Engineer: What surface does this minibinder cover on its target, a MarR family winged helix-turn-helix transcriptional regulator from Raoultibacter?

The target sequence: MQYVPTDSTQRQLLRSLSYFSVRLKYVERKSFFGLSGRQVLLLASLCSFDEPPSLGELSEANGASHQNIKQILLKLEKAGYVTIRPDEHDNRALLVEPTDMGRNLAVLYNEKIDEVINHLFENISEKDAATCVAVVEKLREGLKELL

The starting binder: MSALERRDVEKLIRAATAYINQLEQIQREGETPPSAEALRLMAELFLDIIRAVYERHKPSGTAVGKIAQDFLENADVDDIEDVRRFRARLQALL

Predicted starting complex, target first:
Amino acid sequence: MQYVPTDSTQRQLLRSLSYFSVRLKYVERKSFFGLSGRQVLLLASLCSFDEPPSLGELSEANGASHQNIKQILLKLEKAGYVTIRPDEHDNRALLVEPTDMGRNLAVLYNEKIDEVINHLFENISEKDAATCVAVVEKLREGLKELL
Amino acid sequence: MSALERRDVEKLIRAATAYINQLEQIQREGETPPSAEALRLMAELFLDIIRAVYERHKPSGTAVGKIAQDFLENADVDDIEDVRRFRARLQALL
């Protein structure tokens, strides 16, 4: 028996997003060796900022708690990929900066990330991708209201 | 050159440049040198990227695939001059 189109589309989208999220993590594990997927994505995120972000700014950009981000950053700092220092204008705030080693490593991981992205988007137009971003942003705002 | 070939040539140039930058950092005074573990990781990632390009181009026998194969079979990843030569060969395709 076929689904009613309106109910089917909304439920299909949510199931598809859930399935995709689970499978994407598996692909990340196979593509990113040496560091965890969380470490790779955080390092890449950090390197995308024009100015050293605060811990709070990284937390928001990555959709993760302050404590979770700090825990990952401490591991990256121990490995020599980032530095964490007090903000000169607010010594209770922490700023995060990639090292040269971290920047070079991020370039190599970004080449792996781009390979995954290029494969996934091979048959998806820029217009469709932009529409999906807009839809997902609205879903995120709605979800936030339920939390 | 096909779009795929150009994309992969540019990918390898970017990867080689980042790896060369890392190797050059070892020699610079006043900077903290990379750990042996970090250097090994960088080399392994660099080689893995090259292997992926080689495998993608192996059936077609493209120039970028042959350059990748030659590096994997004959070059010393720890010798910066071998990496510079690899990058130069790739740049010559553009």
């Amino acid at each position: 028996m076929q689904y009613v189109p309106t109910d089917s589309t909304q439920r299909q989208l949510l199931r598809s997003l859930s399935y995709f999220s689970v499978r994407l993590k598996y692909v990340e594990r196979k593509s990113f060796f040496g560091l965890s997927g969380r470490q790779v994505l955080l390092l890449a995120s950090l390197c995308s900022f024009d100015e050293p972000p605060s811990l709070g700014e990284l937390s928001e950009a990555n959709g993760a708690s302050h404590q979770n981000i700090k825990q990952i950053l401490l591991k990256l700092e121990k490995a020599g990929y980032v530095t964490i220092r007090p903000d000169e204008h607010d010594n209770r705030a922490l700023l995060v900066e990639p090292t040269d080693m971290g920047r070079n490593l991020a370039v190599l991981y970004n080449e792996k990330i781009d390979e995954v992205i290029n494969h996934l988007f091979e048959n998806i137009s820029e217009k469709d991708a932009a529409t999906c971003v807009a839809v997902v942003e609205k879903l995120r705002e709605g979800l936030k209201e339920l939390l | 050159m096909s779009a795929l070939e150009r994309r992969d040539v540019e990918k390898l140039i970017r990867a080689a440049t980042a790896y060369i930058n890392q190797l050059e950092q070892i020699q610079r005074e006043g900077e903290t040198p990379p750990s042996a573990e970090a250097l090994r990781l960088m080399a392994e990632l660099f080689l893995d990227i090259i292997r992926a390009v080689y495998e993608r181009h192996k059936p077609s026998g493209t120039a970028v695939g042959k350059i990748a194969q030659d590096f994997l079979e004959n070059a010393d990843v720890d010798d910066i001059e071998d990496v510079r030569r690899f990058r130069a060969r790739l740049q010559a395709l553009l």

Analyst: Mostly one helix face, where the target's hydrophobic M101, L105 and L108 lead toward charged E111, K112 and E115, with its loop residue F33 alongside. Binder helices 1 and 2 lie across it. Every structure and outcome here is computed, not measured. Each step is compared with the reference, the best design so far.

Engineer: What does R14F+L45S+I49W do?

Analyst: Binder R14 forms a salt bridge with target E111, while L45 and I49 meet around target L108. The modelled interaction gets weaker. No reliable pose emerges; lost charge, lost hydrophobic surface or tryptophan's bulk could each be responsible.

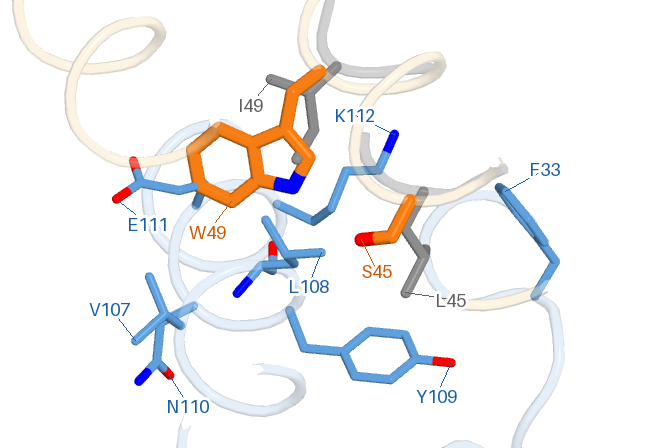
L45S+I49W laid onto the earlier pose, with old side chains gray, new ones orange and target residues, including F33, L108 and K112, blue. Here and below, any dashes link polar atoms that lie close in one sampled model; a bond that most other predictions lack is treated as absent in the text.

Engineer: And E31R+F46S+D48L?

Analyst: Binder E31 sits in a loop near the like-charged target D100, F46 grazes target L108, and D48 touches target F33 and pairs with K112. This is a predicted loss. The binder's placement becomes uncertain, so any relief of repulsion is probably outweighed.

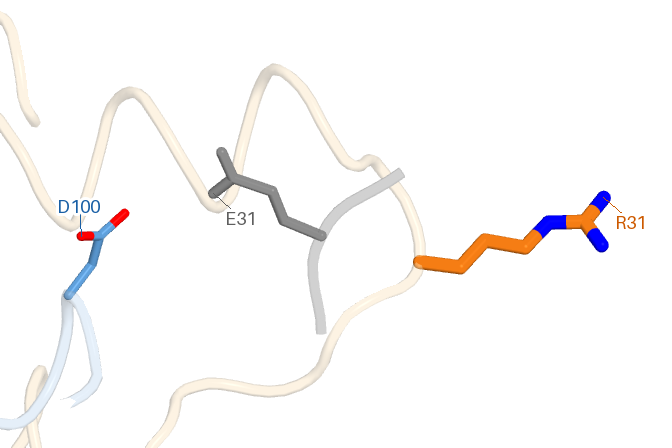
E31R laid onto the earlier pose beside target D100.

Engineer: What about A38T+L41H+M42L on helix 2?

Analyst: The original residues cover target M101, N104, L105 and L108. The combination is expected to hurt. Its contacts are unresolved, though polar histidine may suit this greasy patch poorly.

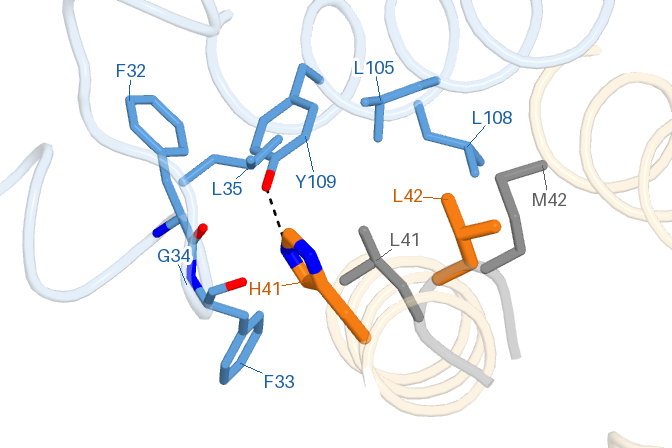
L41H+M42L with target F33, L105 and L108.

Engineer: How does R7L fare?

Analyst: Binder R7, on helix 1, only brushes target N118. The prediction is essentially unchanged, and the reference stays. Leucine finds no lasting partner, suggesting a peripheral position.

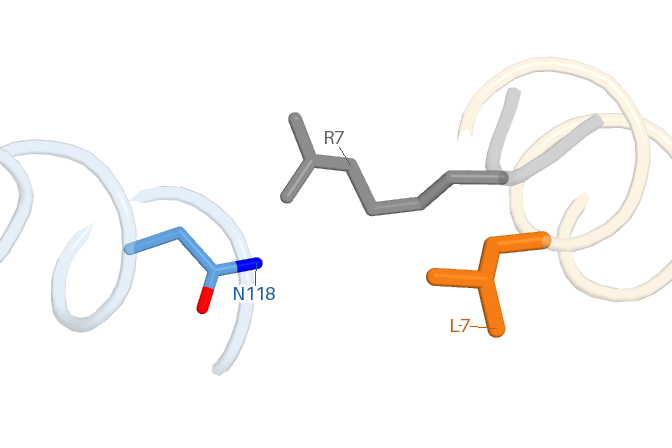
R7L near target N118.

Engineer: And E31M+L45R+F46L?

Analyst: Binder E31 lies near target D100, F46 skims target L108, and L45 nestles against target F33, L108 and Y109. The modelled interaction weakens. There is no dependable pose; arginine in a hydrophobic cluster is a plausible cause, but isn't isolated.

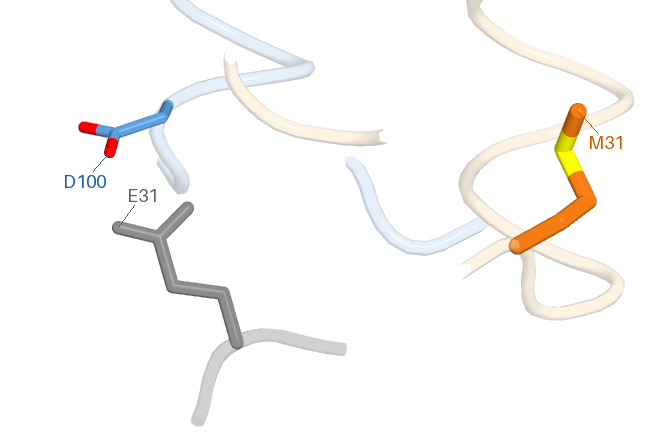
E31M overlaid on the earlier pose near target D100.

Engineer: What happens with R56Y?

Analyst: Binder R56, on helix 2, forms a salt bridge with target E115. Replacing it is expected to hurt. The pose becomes doubtful, probably because neutral tyrosine cannot supply that charge pairing.

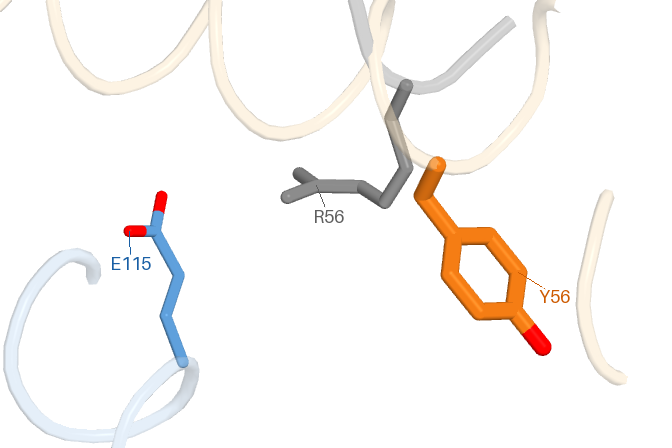
R56Y beside target E115.

Engineer: And K11Q?

Analyst: From helix 1, binder K11 rests against target E111, pairing with its charge and hydrogen-bonding to its backbone. The result is a predicted loss, with no settled placement. Glutamine can donate hydrogen bonds, so the missing charge may be what matters.

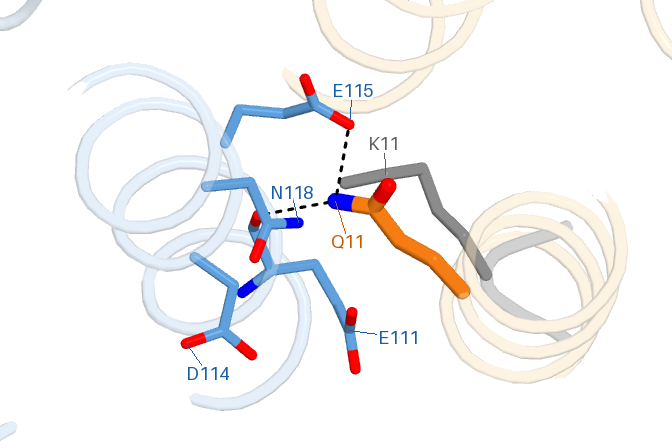
K11Q with target E111, D114, E115 and N118.

Engineer: What does L23Q do?

Analyst: Binder L23, on helix 1, has no consistent target contact. The modelled interaction gets stronger, making this the reference. Glutamine has no such contact either, so the interface doesn't explain the gain.

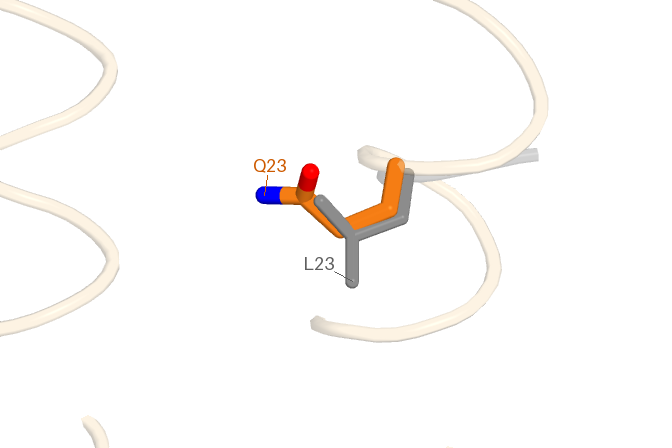
L23Q, with no target residue close enough to show.

Engineer: How about E44S?

Analyst: Binder E44, on helix 2, leans on target F33. This edit comes out as a predicted loss. Serine just grazes target F32, and binder L45 and D48 both lose F33. Binder A18, A38 and A52 pick up target L108, Y81 and E115 respectively, apparently too little compensation.

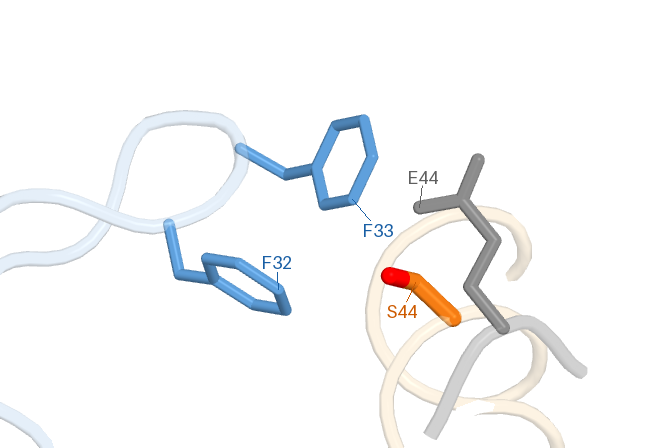
E44S beside target F32 and F33.

Engineer: And R14A?

Analyst: Binder R14 reaches from helix 1 to pair with target E111. The modelled interaction gets much weaker, leaving no trustworthy pose. Alanine has neither the reach nor the charge, which suggests that this bridge is an anchor.

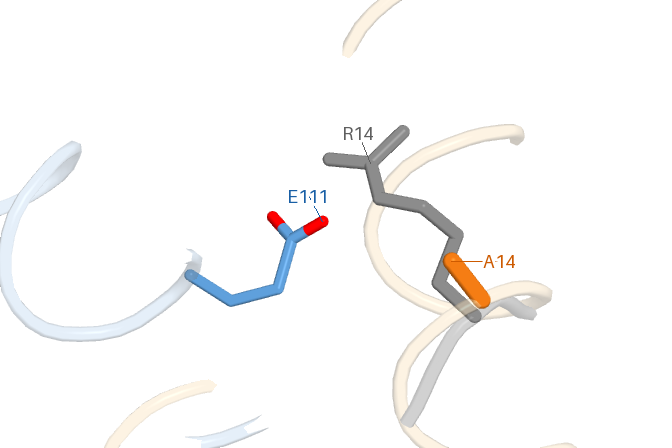
R14A near target E111.

Engineer: What about D48N?

Analyst: Binder D48, on helix 2, touches target F33 and bridges to target K112. The predicted loss is large. New contacts can't be assigned, but asparagine is nearly the same size, pointing to the negative charge as important.

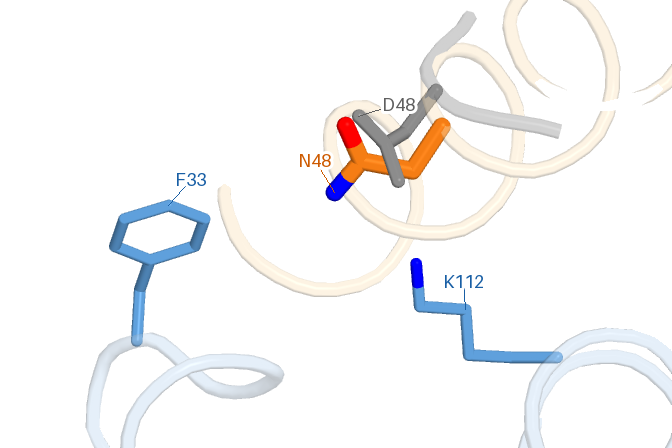
D48N with target F33 and K112.

Engineer: And Q25M+A38V+R56Y?

Analyst: Those binder positions contact target D100, M101 and E115 respectively. The set is expected to hurt badly, and its placement is unclear. R56Y was already unfavorable alone, though the other edits may contribute.

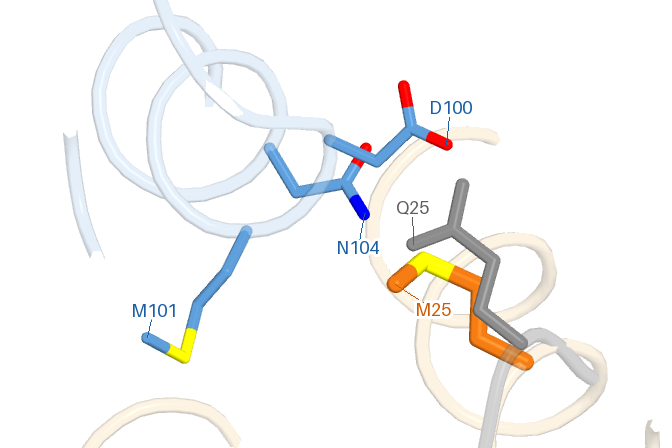
Q25M near target D100, M101 and N104.

Engineer: What comes of D78N?

Analyst: Binder D78 sits in a loop without a regular target partner. There is a large predicted gain, and D78N joins L23Q in the reference. Asparagine finds no partner either. Removing a negative charge might affect the fold or overall electrostatics, but the contacts offer no explanation.

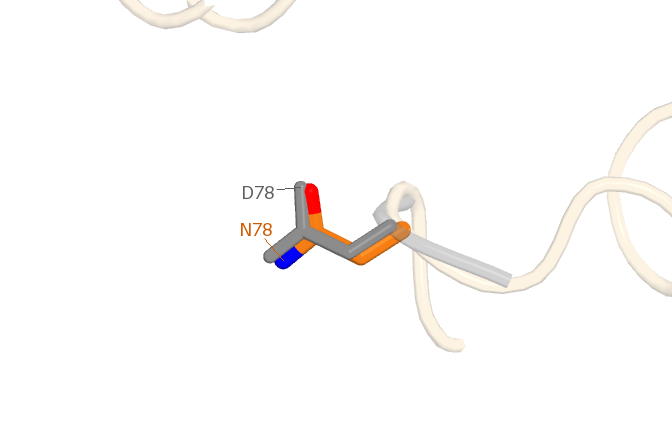
D78N, with no target residue within drawing range.

Engineer: And N21S+A38T+I50V?

Analyst: Binder N21 brushes target N104, A38 now rests on target Y81, and I50 has no persistent target contact. The prediction stays about level, so these edits aren't kept. Serine still brushes N104 and valine stays unengaged. Threonine hydrogen-bonds to Y81 and touches target M101, while binder M42 loses M101, perhaps an even trade.

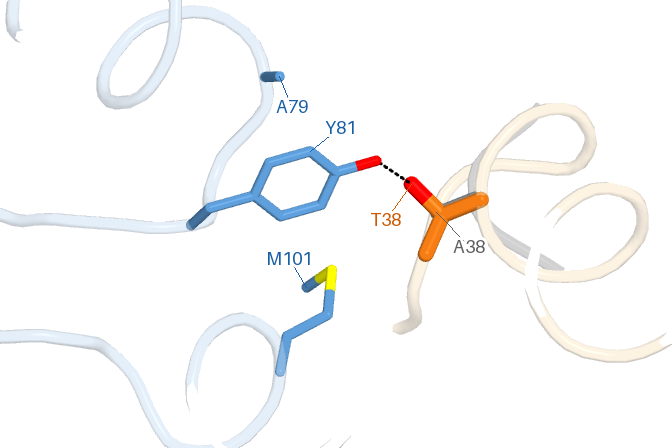
A38T with target A79, Y81 and M101.

Engineer: How does R14Q+M42F+I49M fare?

Analyst: Binder R14 pairs with target E111, M42 spans target M101, N104, L105 and L108, and I49 meets target L108, E111 and K112. The modelled interaction becomes far weaker, with no convincing pose. Losing arginine's charge fits the other edits at position 14, and rigid phenylalanine may also fit poorly where methionine can bend.

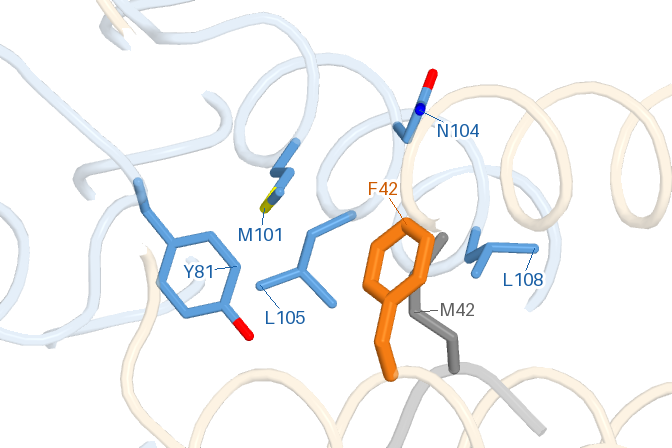
M42F among target Y81, M101, N104, L105 and L108.

Engineer: What about P33E+E37R+E44S?

Analyst: Of these helix 2 residues, only E44 steadily touches the target, at F33. Together the edits are expected to help, and all enter the reference. Binder E33 and R37 make no lasting target contact, while Q25 loses target D100 and P34 loses target M101. This time serine stays against F33, as do binder L45 and D48. That may be why E44S is tolerated here, but it doesn't explain the gain, and no single edit can be credited.

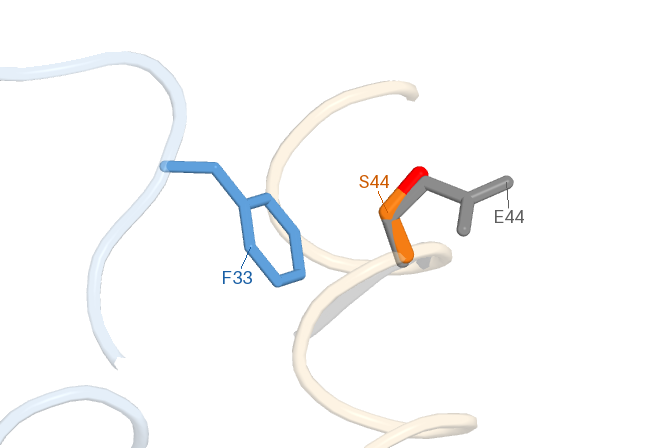
E44S beside target F33.

Engineer: And P59A?

Analyst: Binder P59, on helix 2, has no stable contact with the target. The modelled interaction is about the same, and the reference stands. Alanine makes none either, consistent with a position outside the interface.

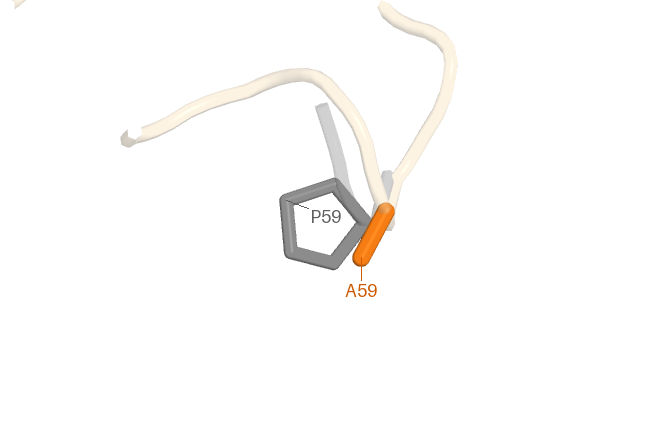
P59A, with no target residue near enough to draw.

Engineer: Which design comes out best overall?

Analyst: The one carrying L23Q+P33E+E37R+E44S+D78N, a large predicted gain over the start, with a confidently modelled interface.

Its sequence: MSALERRDVEKLIRAATAYINQQEQIQREGETEPSARALRLMASLFLDIIRAVYERHKPSGTAVGKIAQDFLENADVNDIEDVRRFRARLQALL

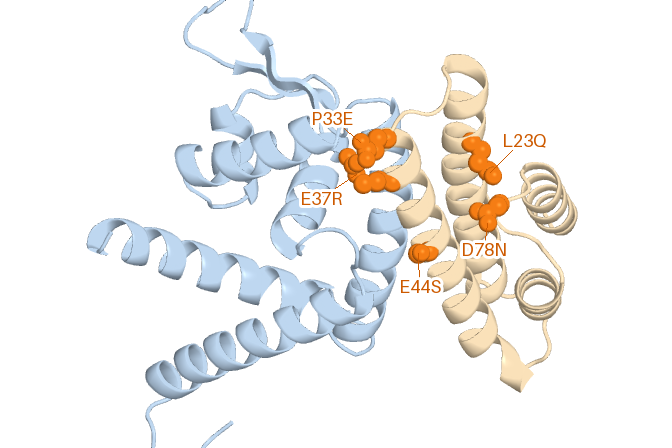
The whole final complex, with the target pale blue, the binder pale orange and side chains changed from the start as orange spheres.

Engineer: So what does this target want from a binder?

Analyst: The predictions favor matched charges beside a hydrophobic center. On the binder, that means positive K11 and R14 facing target E111, positive R56 sharing target E115 with K11, and negative D48 facing target K112. A neutral replacement at any one of these is expected to hurt, most sharply for R14A and D48N.

In the center, they favor nonpolar binder L41, M42, L45 and I49 over the patch around target F33, L105 and L108. Polar, charged or bulkier replacements look risky, although they appear only in combinations. Nearby, small binder A18 and A38 fit against the target, Q22 hydrogen-bonds to target N104, and serine at 44 seems acceptable when target F33 stays covered.

The predicted gains all involve positions without steady target contact, so such positions are worth exploring while the salt bridges and hydrophobic center stay intact.